# An antibody Fv against a RelE-family toxin

The target is the RelE-family toxin of a Flavobacteriales toxin-antitoxin system.

Target sequence: MWKLEWTPEAEMQYYDILSYWTNHNKSNSYSMKIMNEVEKSEDLLIYNPFIGQEHYLSTPYFKIRSLLVLKNFSIIYRITEKIEILSFWDNRNDPTKLERLTL

Starting Fv, numbered sequentially along each chain: VH: EVQLVESGGGLVQPGGSLRLSCAASGFTFPYYSMHWVRQAPGKGLEWVASILVFIGLKSYADSVKGRFTISADTSKNTAYLQMNSLRAEDTAVYYCARGLGRILDRYGLAYWGQGTLVTVSS VL: DIQMTQSPSSLSASVGDRVTITCRASQSVSLYLAWYQQKPGKAPKLLIYSVDYLQSGVPSRFSGSRSGTDFTLTISSLQPEDFATYYCQQSRSLPYTFGQGTKVEIK

Predicted structure:
């Protein structure tokens, strides 16, 4: 099984998304659903990190993968000796903001 | 430097109530999970409750569910454990702890306070 | 609930000895297994998380491993400051549970 770690930026994005939906809905229900699906996704990645699609920001020397979480979110990650979660991304955001992962 | 300082322990009668506090410093408090873990005299560790601070998501051990309430006040960087309907088996040192990662506290409890003793006895 | 069973409950060892403590989970906990050290009158200290990652400041003589639902803490060369009680803990699912502890004593 692979080790999995979140970057501080990815943790912040995940936290911000959960907080937004809890406040927006005045309920934890949807945020708990997101958390459950992220946990399932983490379990899948730990057993096989290659299940995500290669992301368009990949280069031959820096491969980035994407795994869809619910309809509107993506786990953006790379594989080294471990799985490194680079972003928890709301797919409705401006995609150019994601380009800084390669900088 | 991360610091957690518990307070509010003491001697209380069965059926009584007590409120524990955990004052936190050295980190951005709302971004982390906070936990209470207890240890009865001469016994092992037992997880009691957790809170994801900013979203207010709370979890409890079955042994305390309905009697204990975990909460947090982000303006004071403090977590609380309200303990009601106390029983002799609740006698323990109560530690507060912070998870290693924020809402990803499935990695363990990285920082611990010194503990506060709660004694439930007639 | 996931039960965590440690063995042995206690052991006696000398400085320089290789010490092995085992923890068995009643069902799969994936990699969500941590080890703690506790000295009398003190709070627990996180040693190892995710089976084999050393927490910052933990000496390299400590190591962890997994075989299925069996987890092992190893101290390669016991030092005087290592005499303590050790706990495993699973964080795969609620309720989070600890092993009953293993006391390591001076022989």
């Amino acid at each position: 099984m692979w080790k999995l770690e979140w970057t501080p930026e990815a943790e912040m994005q995940y936290y911000d998304i959960l907080s937004y939906w809890t406040n927006h809905n005045k309920s934890n229900s949807y945020s708990m659903k997101i958390m459950n699906e992220v946990e399932k996704s983490e379990d899948l990645l730990i057993y096989n990190p290659f299940i995500g699609q290669e992301h368009y920001l990949s280069t031959p020397y820096f491969k980035i993968r994407s795994l869809l979480v619910l309809k509107n979110f993506s786990i953006i990650y790379r594989i080294t000796e471990k799985i490194e979660i680079l972003s928890f991304w709301d797919n409705r955001n401006d995609p150019t903001k994601l380009e800084r992962l390669t900088l | 430097e991360v610091q957690l300082v518990e307070s509010g322990g003491g001697l209380v009668q069965p059926g009584g109530s007590l409120r524990l506090s955990c004052a936190a410093s050295g980190f951005t408090f709302p971004y982390y999970s906070m936990h209470w873990v207890r240890q009865a005299p001469g016994k092992g560790l037992e997880w009691v409750a957790s809170i994801l601070v900013f979203i207010g998501l709370k979890s409890y051990a079955d042994s305390v569910k309905g009697r204990f309430t975990i909460s947090a006040d982000t303006s004071k960087n403090t977590a609380y454990l309200q303990m009601n309907s106390l029983r002799a088996e609740d006698t323990a040192v109560y530690y507060c702890a912070r998870g290693l990662g924020r809402i990803l506290d499935r990695y363990g409890l990285a920082y611990w306070g010194q503990g506060t003793l709660v004694t439930v006895s007639s | 609930d996931i039960q965590m069973t440690q063995s042995p409950s206690s052991l006696s060892a000398s400085v320089g000895d290789r010490v092995t403590i085992t923890c068995r989970a009643s069902q799969s906990v994936s990699l969500y297994l941590a080890w703690y050290q506790q000295k009398p009158g003190k709070a627990p200290k996180l040693l190892i998380y995710s089976v084999d990652y050393l927490q910052s400041g933990v000496p390299s003589r400590f190591s962890g491993s997994r075989s299925g639902t069996d987890f092992t803490l190893t101290i390669s060369s016991l030092q005087p400051e290592d005499f303590a009680t050790y706990y495993c803990q699973q964080s795969r699912s609620l309720p989070y549970t600890f092993g009953q502890g293993t006391k390591v004593e001076i022989k």

All structures and binding changes described here are computed predictions, not experimental observations.

## 1. VH P30I/VL D52L

The complex with the VH P30I/VL D52L mutant is predicted to be far less tight than with the starting design, our template. VH P30 in CDR-H1 only grazes target Y15, whereas VL D52 in CDR-L2 forms a salt bridge with target K3. The mutant cannot be placed reliably, but leucine has no charge to offer the lysine, making that replacement the likelier cause.

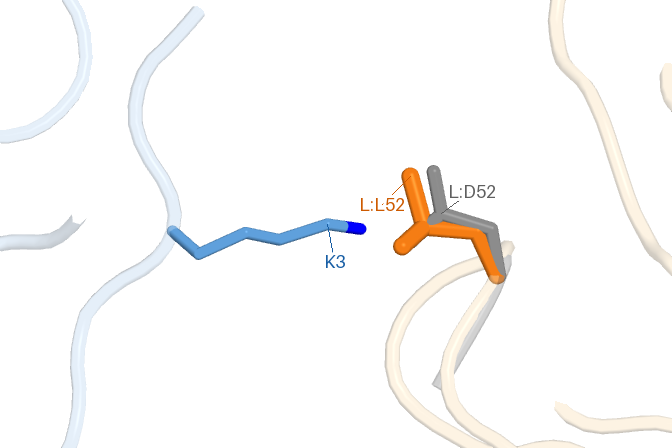
VL D52L near target K3, with the mutant superposed on the template's pose, the old side chain gray, the new one orange and target residues blue. Here and below, any dashes link polar atoms that lie close in one sampled model; the text follows the consensus of the predictions, so the two can differ.

## 2. VH Y31W/F54H

Relative to the template, VH Y31W/F54H is expected to bind worse. Both original rings lie against target Y15, and VH F54 in CDR-H2 also reaches target S19. Tryptophan is bulkier and histidine more polar, so either might disturb this aromatic cluster, though the mutant's pose is too uncertain to tell.

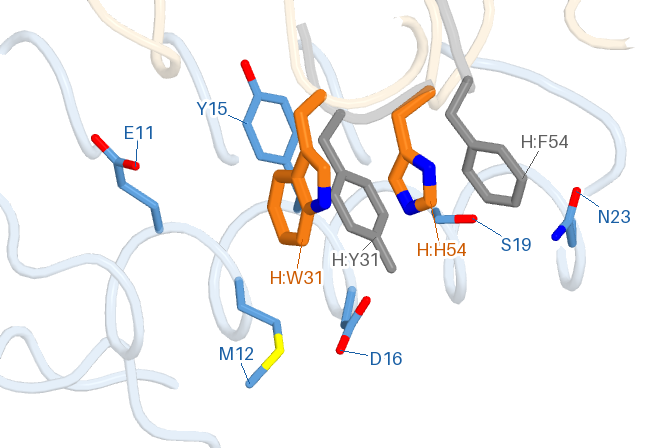
VH F54H and Y31W with target E11, M12, Y15, D16, S19 and N23.

## 3. VH P30T/Y107M

The VH P30T/Y107M change is roughly neutral for predicted binding, and the template stays. Threonine brushes target Y15 much as proline does. In CDR-H3, methionine gives up the tyrosine's hydrogen bond to the backbone of target L4 and finds no stable partner, which suggests that this bond is dispensable.

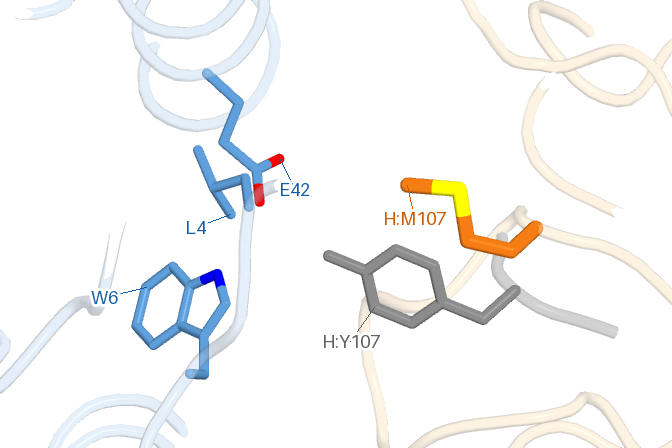
VH Y107M with target L4, W6 and E42.

## 4. VH I103L/R106P

When VH I103L/R106P is introduced, the modelled complex is much weaker, with no dependable pose. In the template's CDR-H3, I103 sits against Y14, Y15 and L18 on a target helix, and R106 pairs with target E39. Leucine changes the branching, while proline removes the charge and constrains the loop; their effects cannot be separated.

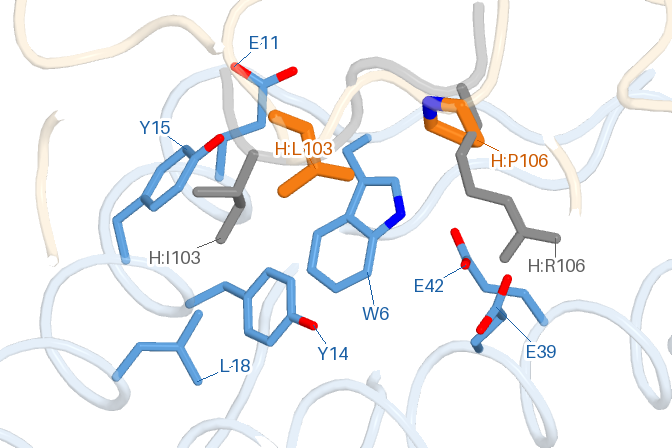
VH I103L and R106P with target W6, E11, Y14, Y15, L18, E39 and E42.

## 5. VH Y31M/VL Y53K

The VH Y31M/VL Y53K mutant is predicted to bind less tightly than the template. It loses two rings, VH Y31 against target Y15 and VL Y53 against target K3. Flexible chains may cover these surfaces less well, but without a trustworthy pose neither replacement can be singled out.

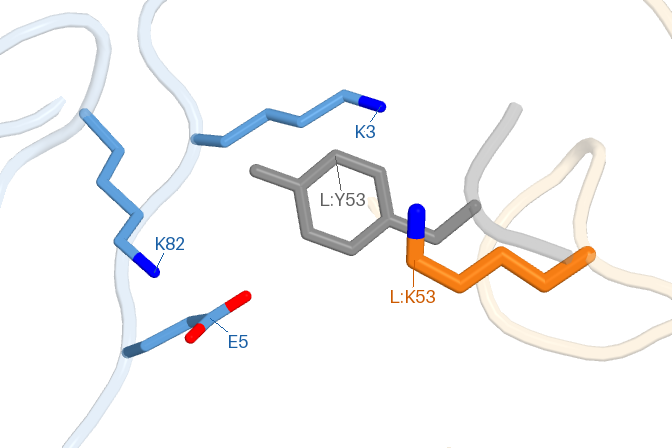
VL Y53K with target K3, E5 and K82.

## 6. VH F54N/I55Y

Compared with the template, VH F54N/I55Y probably binds worse, according to the prediction. These CDR-H2 neighbours normally cover target Y15, S19 and L18. The new arrangement is unresolved, but asparagine offers little nonpolar surface, and tyrosine may fit poorly where isoleucine meets target L18.

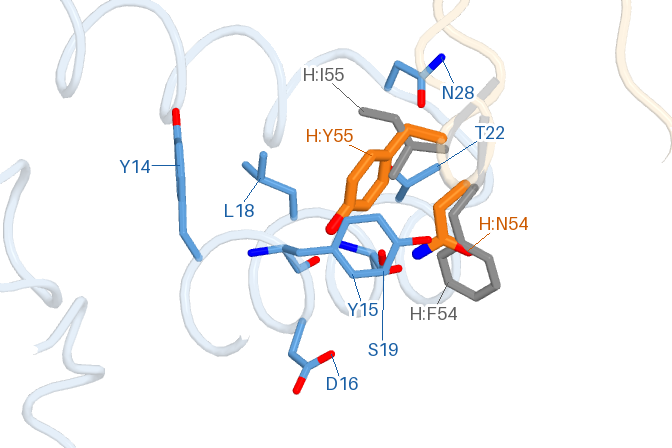
VH I55Y and F54N, superposed on the template's pose, with target Y14, Y15, L18, S19, T22 and N28.

## 7. VH G56A/I103W

The VH G56A/I103W change hurts predicted binding and leaves the pose in doubt. VH G56 lightly touches target N28, and a methyl group could restrict the CDR-H2 turn. Tryptophan, meanwhile, may be the wrong shape for the surface that VH I103 occupies on target Y14, Y15 and L18.

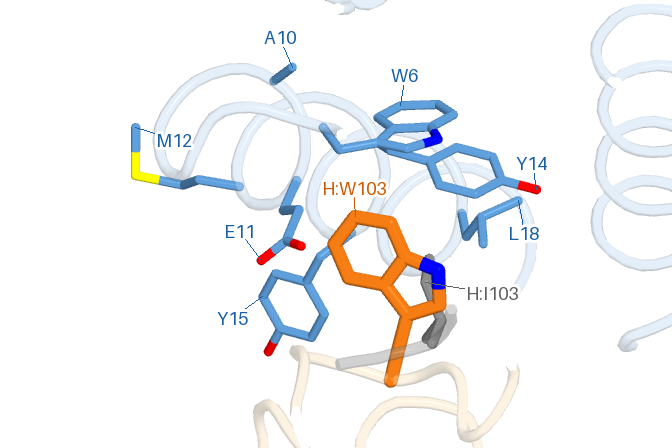
VH I103W with target W6, E11, Y14, Y15 and L18.

## 8. VH I103A/R106N

With VH I103A/R106N, the computed complex is weaker and its geometry uncertain. Alanine would cover less of target Y14, Y15 and L18, and asparagine cannot form a salt bridge with target E39. Smaller, larger and isomeric substitutes for VH I103 have all accompanied losses, hinting at a shape preference, although none is tested alone.

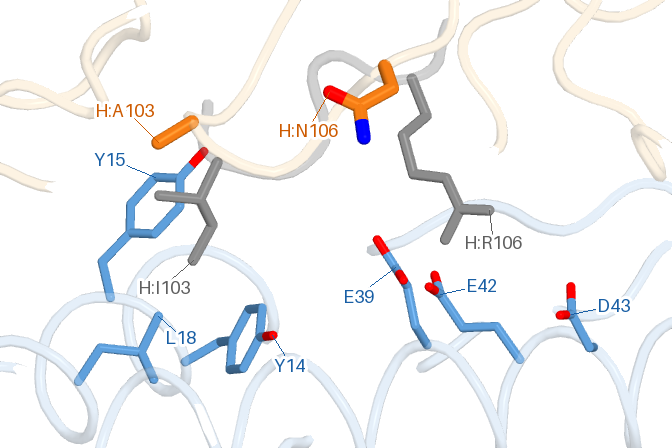
VH I103A and R106N with target Y14, Y15, L18, E39, E42 and D43.

## 9. VH I55Y/VL L31Q

The VH I55Y/VL L31Q mutant is predicted to bind far less tightly than the template and has no well-defined pose. VH I55 contacts target L18, while VL L31 in CDR-L1 nestles among target M1, K3 and I46. A polar amide seems ill suited to that largely nonpolar patch, and may compound the effect of the tyrosine.

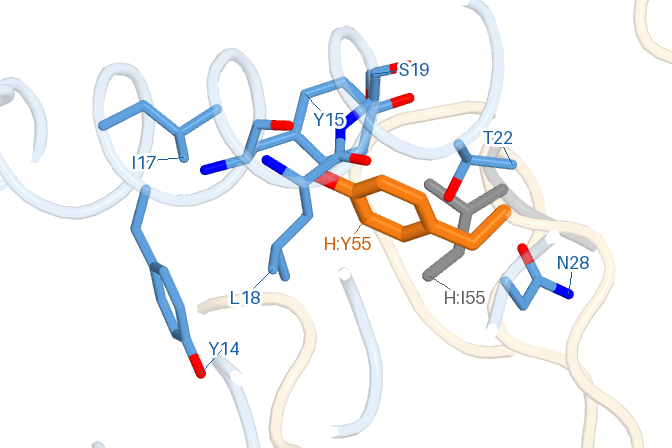
VH I55Y, superposed on the template's pose, with target Y14, Y15, L18, S19, T22 and N28.

## 10. VH P30M/I55S

Relative to the template, VH P30M/I55S is expected to bind worse. VH P30 makes only marginal contact with target Y15 and has tolerated threonine. Suspicion therefore falls on serine, which is too small and polar to replace VH I55 against target L18, although no reliable pose confirms this.

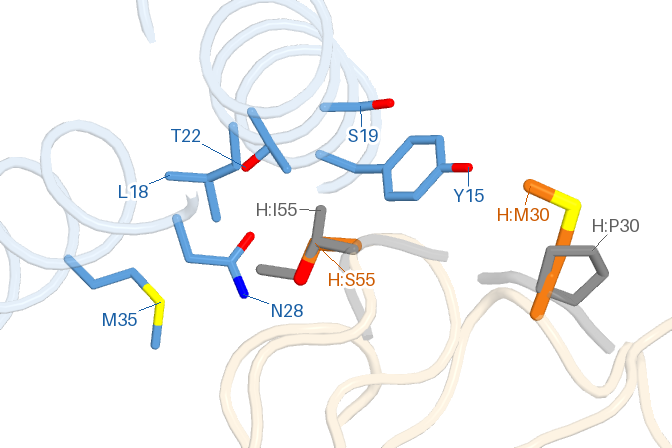
VH I55S and P30M with target Y15, L18, S19, T22, N28 and M35.

## 11. VH L52E/G101S

The VH L52E/G101S change reduces predicted binding, and the mutant's placement is unclear. VH L52 rests on target M35, where a carboxylate would probably pay to shed water. VH G101 just skims target E11, but serine could also limit the conformations of CDR-H3.

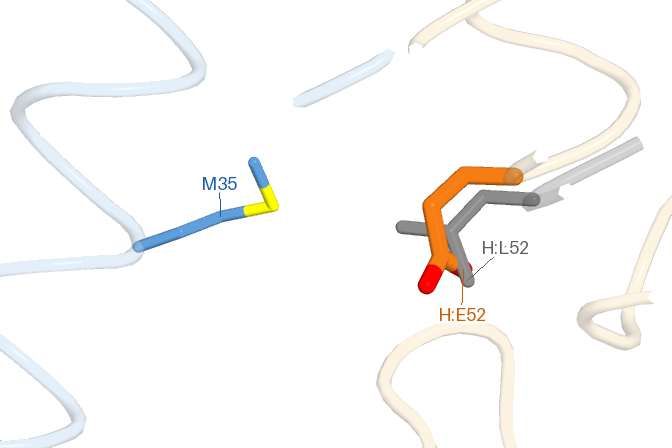
VH L52E with target M35.

## 12. VH R102E/VL D52G

When VH R102E/VL D52G is introduced, the modelled complex is much weaker and lacks a credible pose. VH R102 lies along target E11, M12 and Y15, so glutamate would bring like charges together. Glycine at VL 52 also removes the partner of target K3.

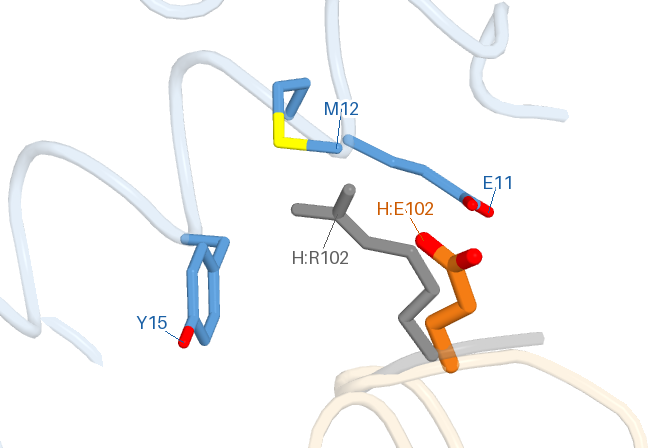
VH R102E with target E11, M12 and Y15.

## 13. VL D52G/R92Y

The complex with VL D52G/R92Y is predicted to be far less tight than with the template, again with no settled pose. Two salt bridges are forfeited, VL D52 to target K3 and VL R92 in CDR-L3 to target D43. Every mutant lacking VL D52 suffers a large predicted loss, which suggests that the aspartate matters, even though a second replacement always accompanies it.

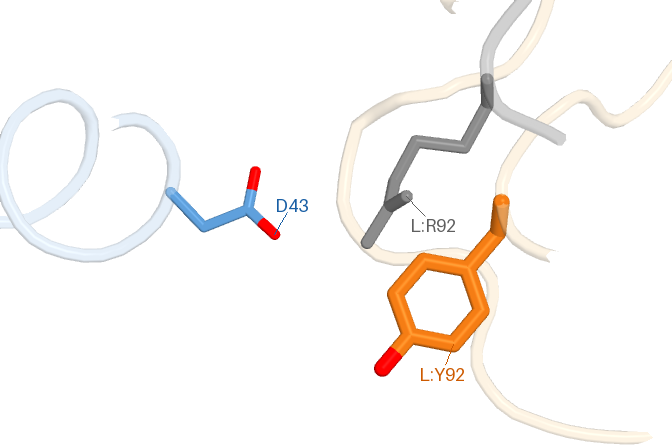
VL R92Y with target D43.

## 14. VL Y53R/L94R

Relative to the template, VL Y53R/L94R is predicted to bind far better, and it becomes the new template. Where tyrosine leans on target K3, VL R53 forms a salt bridge with target E5, despite the like charge of K3 nearby. VL R94 has no persistent contact, just like the leucine before it, and VH R102 loses its packing against target E11.

The new bridge is the most visible explanation, though VL R94 may help by complementing an acidic surface. Mutant 5 carries lysine at VL 53 and fares worse, so either arginine's reach and geometry matter or the accompanying replacements make the difference.

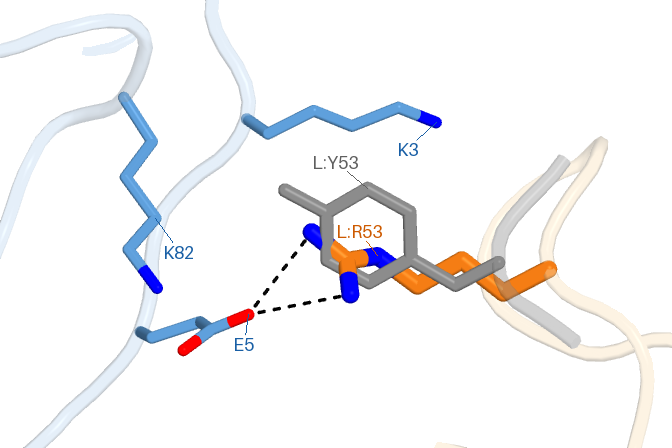
VL Y53R with target K3, E5 and K82.

## 15. VH Y31W/VL Y32R

The VH Y31W/VL Y32R change hurts predicted binding and is not kept. VL Y32 only fringes target E42, D43 and I46, whereas arginine forms a salt bridge with E42. However, VH W31 keeps target Y15 but loses M12, and VH L104 shifts from target W6 and E11 to M35 as VH I103 picks up W6. These disturbances may outweigh the added bridge.

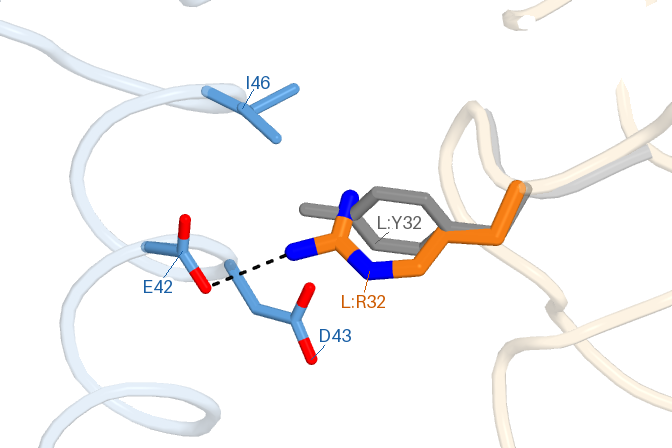
VL Y32R with target E42, D43 and I46.

## 16. VH K58Q/VL S30I

When VH K58Q/VL S30I is introduced, the modelled complex is tighter, and this mutant takes over as the template. Serine at VL 30 scarcely reaches target M1, D43 and I46, while isoleucine packs against all three and Y47. VL S28 gains a hydrogen bond to target Y47, though VH L104 loses target E11. Neither residue at VH 58 engages the target steadily, so the added nonpolar packing is the likelier source of the gain.

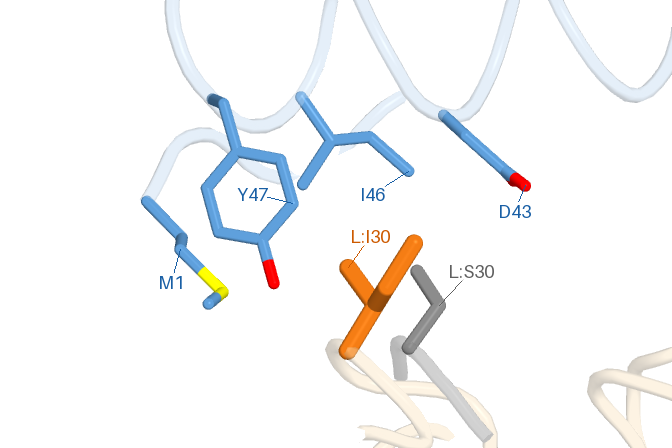
VL S30I with target M1, D43, I46 and Y47.

## 17. VH I55L/VL L31I

The VH I55L/VL L31I mutant is predicted to bind less tightly than the template. VH L55 retains target T22 and the backbone hydrogen bond to N28, but trades packing on L18 for N28. VL I31 still meets target M1 and I46. The backbone hydrogen bonds from VH G56 to target N28 and VL S50 to target K3 disappear, while CDR-H3 mostly gains contacts. Even a change in branching seems enough to unsettle the fit.

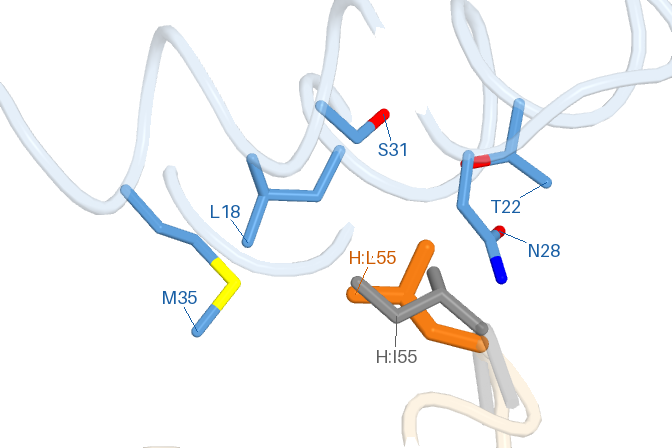
VH I55L with target L18, T22, N28, S31 and M35.

## 18. VH P30R/L100R

Relative to the template, VH P30R/L100R is expected to bind better, and both replacements are kept. Where proline hardly meets target Y15, arginine lies against it and forms a hydrogen bond. VH R102 gains packing on target M12, and VL L31 on target K3. VH 100 has no lasting contact before or after, so arginine's length and polar tip at VH 30 offer the simplest explanation, without excluding an effect of the added charge.

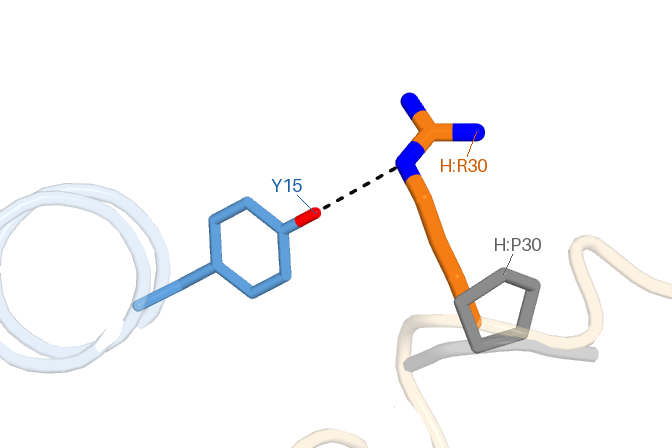
VH P30R with target Y15.

## The final design

The best design carries VH P30R/K58Q/L100R and VL S30I/Y53R/L94R. It is predicted to bind far better than the start, with a confidently modelled interface.

Final sequence: VH: EVQLVESGGGLVQPGGSLRLSCAASGFTFRYYSMHWVRQAPGKGLEWVASILVFIGLQSYADSVKGRFTISADTSKNTAYLQMNSLRAEDTAVYYCARGRGRILDRYGLAYWGQGTLVTVSS VL: DIQMTQSPSSLSASVGDRVTITCRASQSVILYLAWYQQKPGKAPKLLIYSVDRLQSGVPSRFSGSRSGTDFTLTISSLQPEDFATYYCQQSRSRPYTFGQGTKVEIK

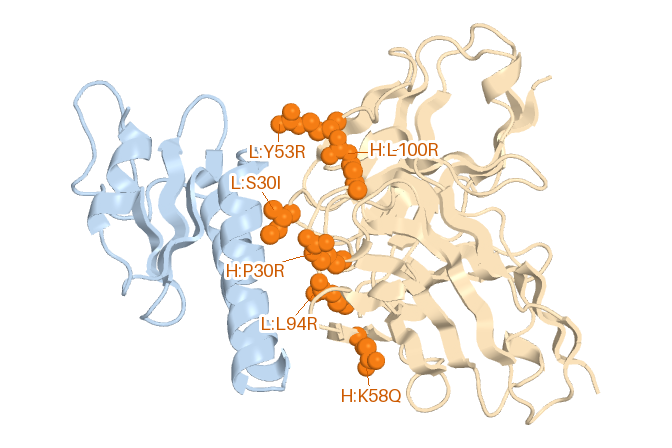
The final complex, with the target pale blue, the Fv pale orange and side chains that differ from the start as orange spheres.

## What this target wants

The predictions favor closely fitted nonpolar side chains on the target's helices: VH Y31, F54, I55 and I103 across target M12, Y14, Y15 and L18, VH L104 on W6 and Y14, and VH L52 and L57 on M35. VL I30 and L31 cover a second patch around target M1 and I46. At the rim, a long hydrogen-bonding side chain such as VH R30 suits target Y15.

They also favor matched charges. Target K3 calls for the carboxylate of VL D52, while the acidic residues take arginines: VL R53 at target E5, VH R102 at E11, VH R106 at E42 and D43, VL R92 at D43 and, in the final model, VL R94 at E39.

The changes to avoid, as far as paired replacements can show, are removing these charges, putting polar groups on the nonpolar patches, and reshaping VH Y31, F54, I55 or I103. The predicted gains come with replacements at the edges that leave this core in place, though an extra salt bridge does not guarantee one.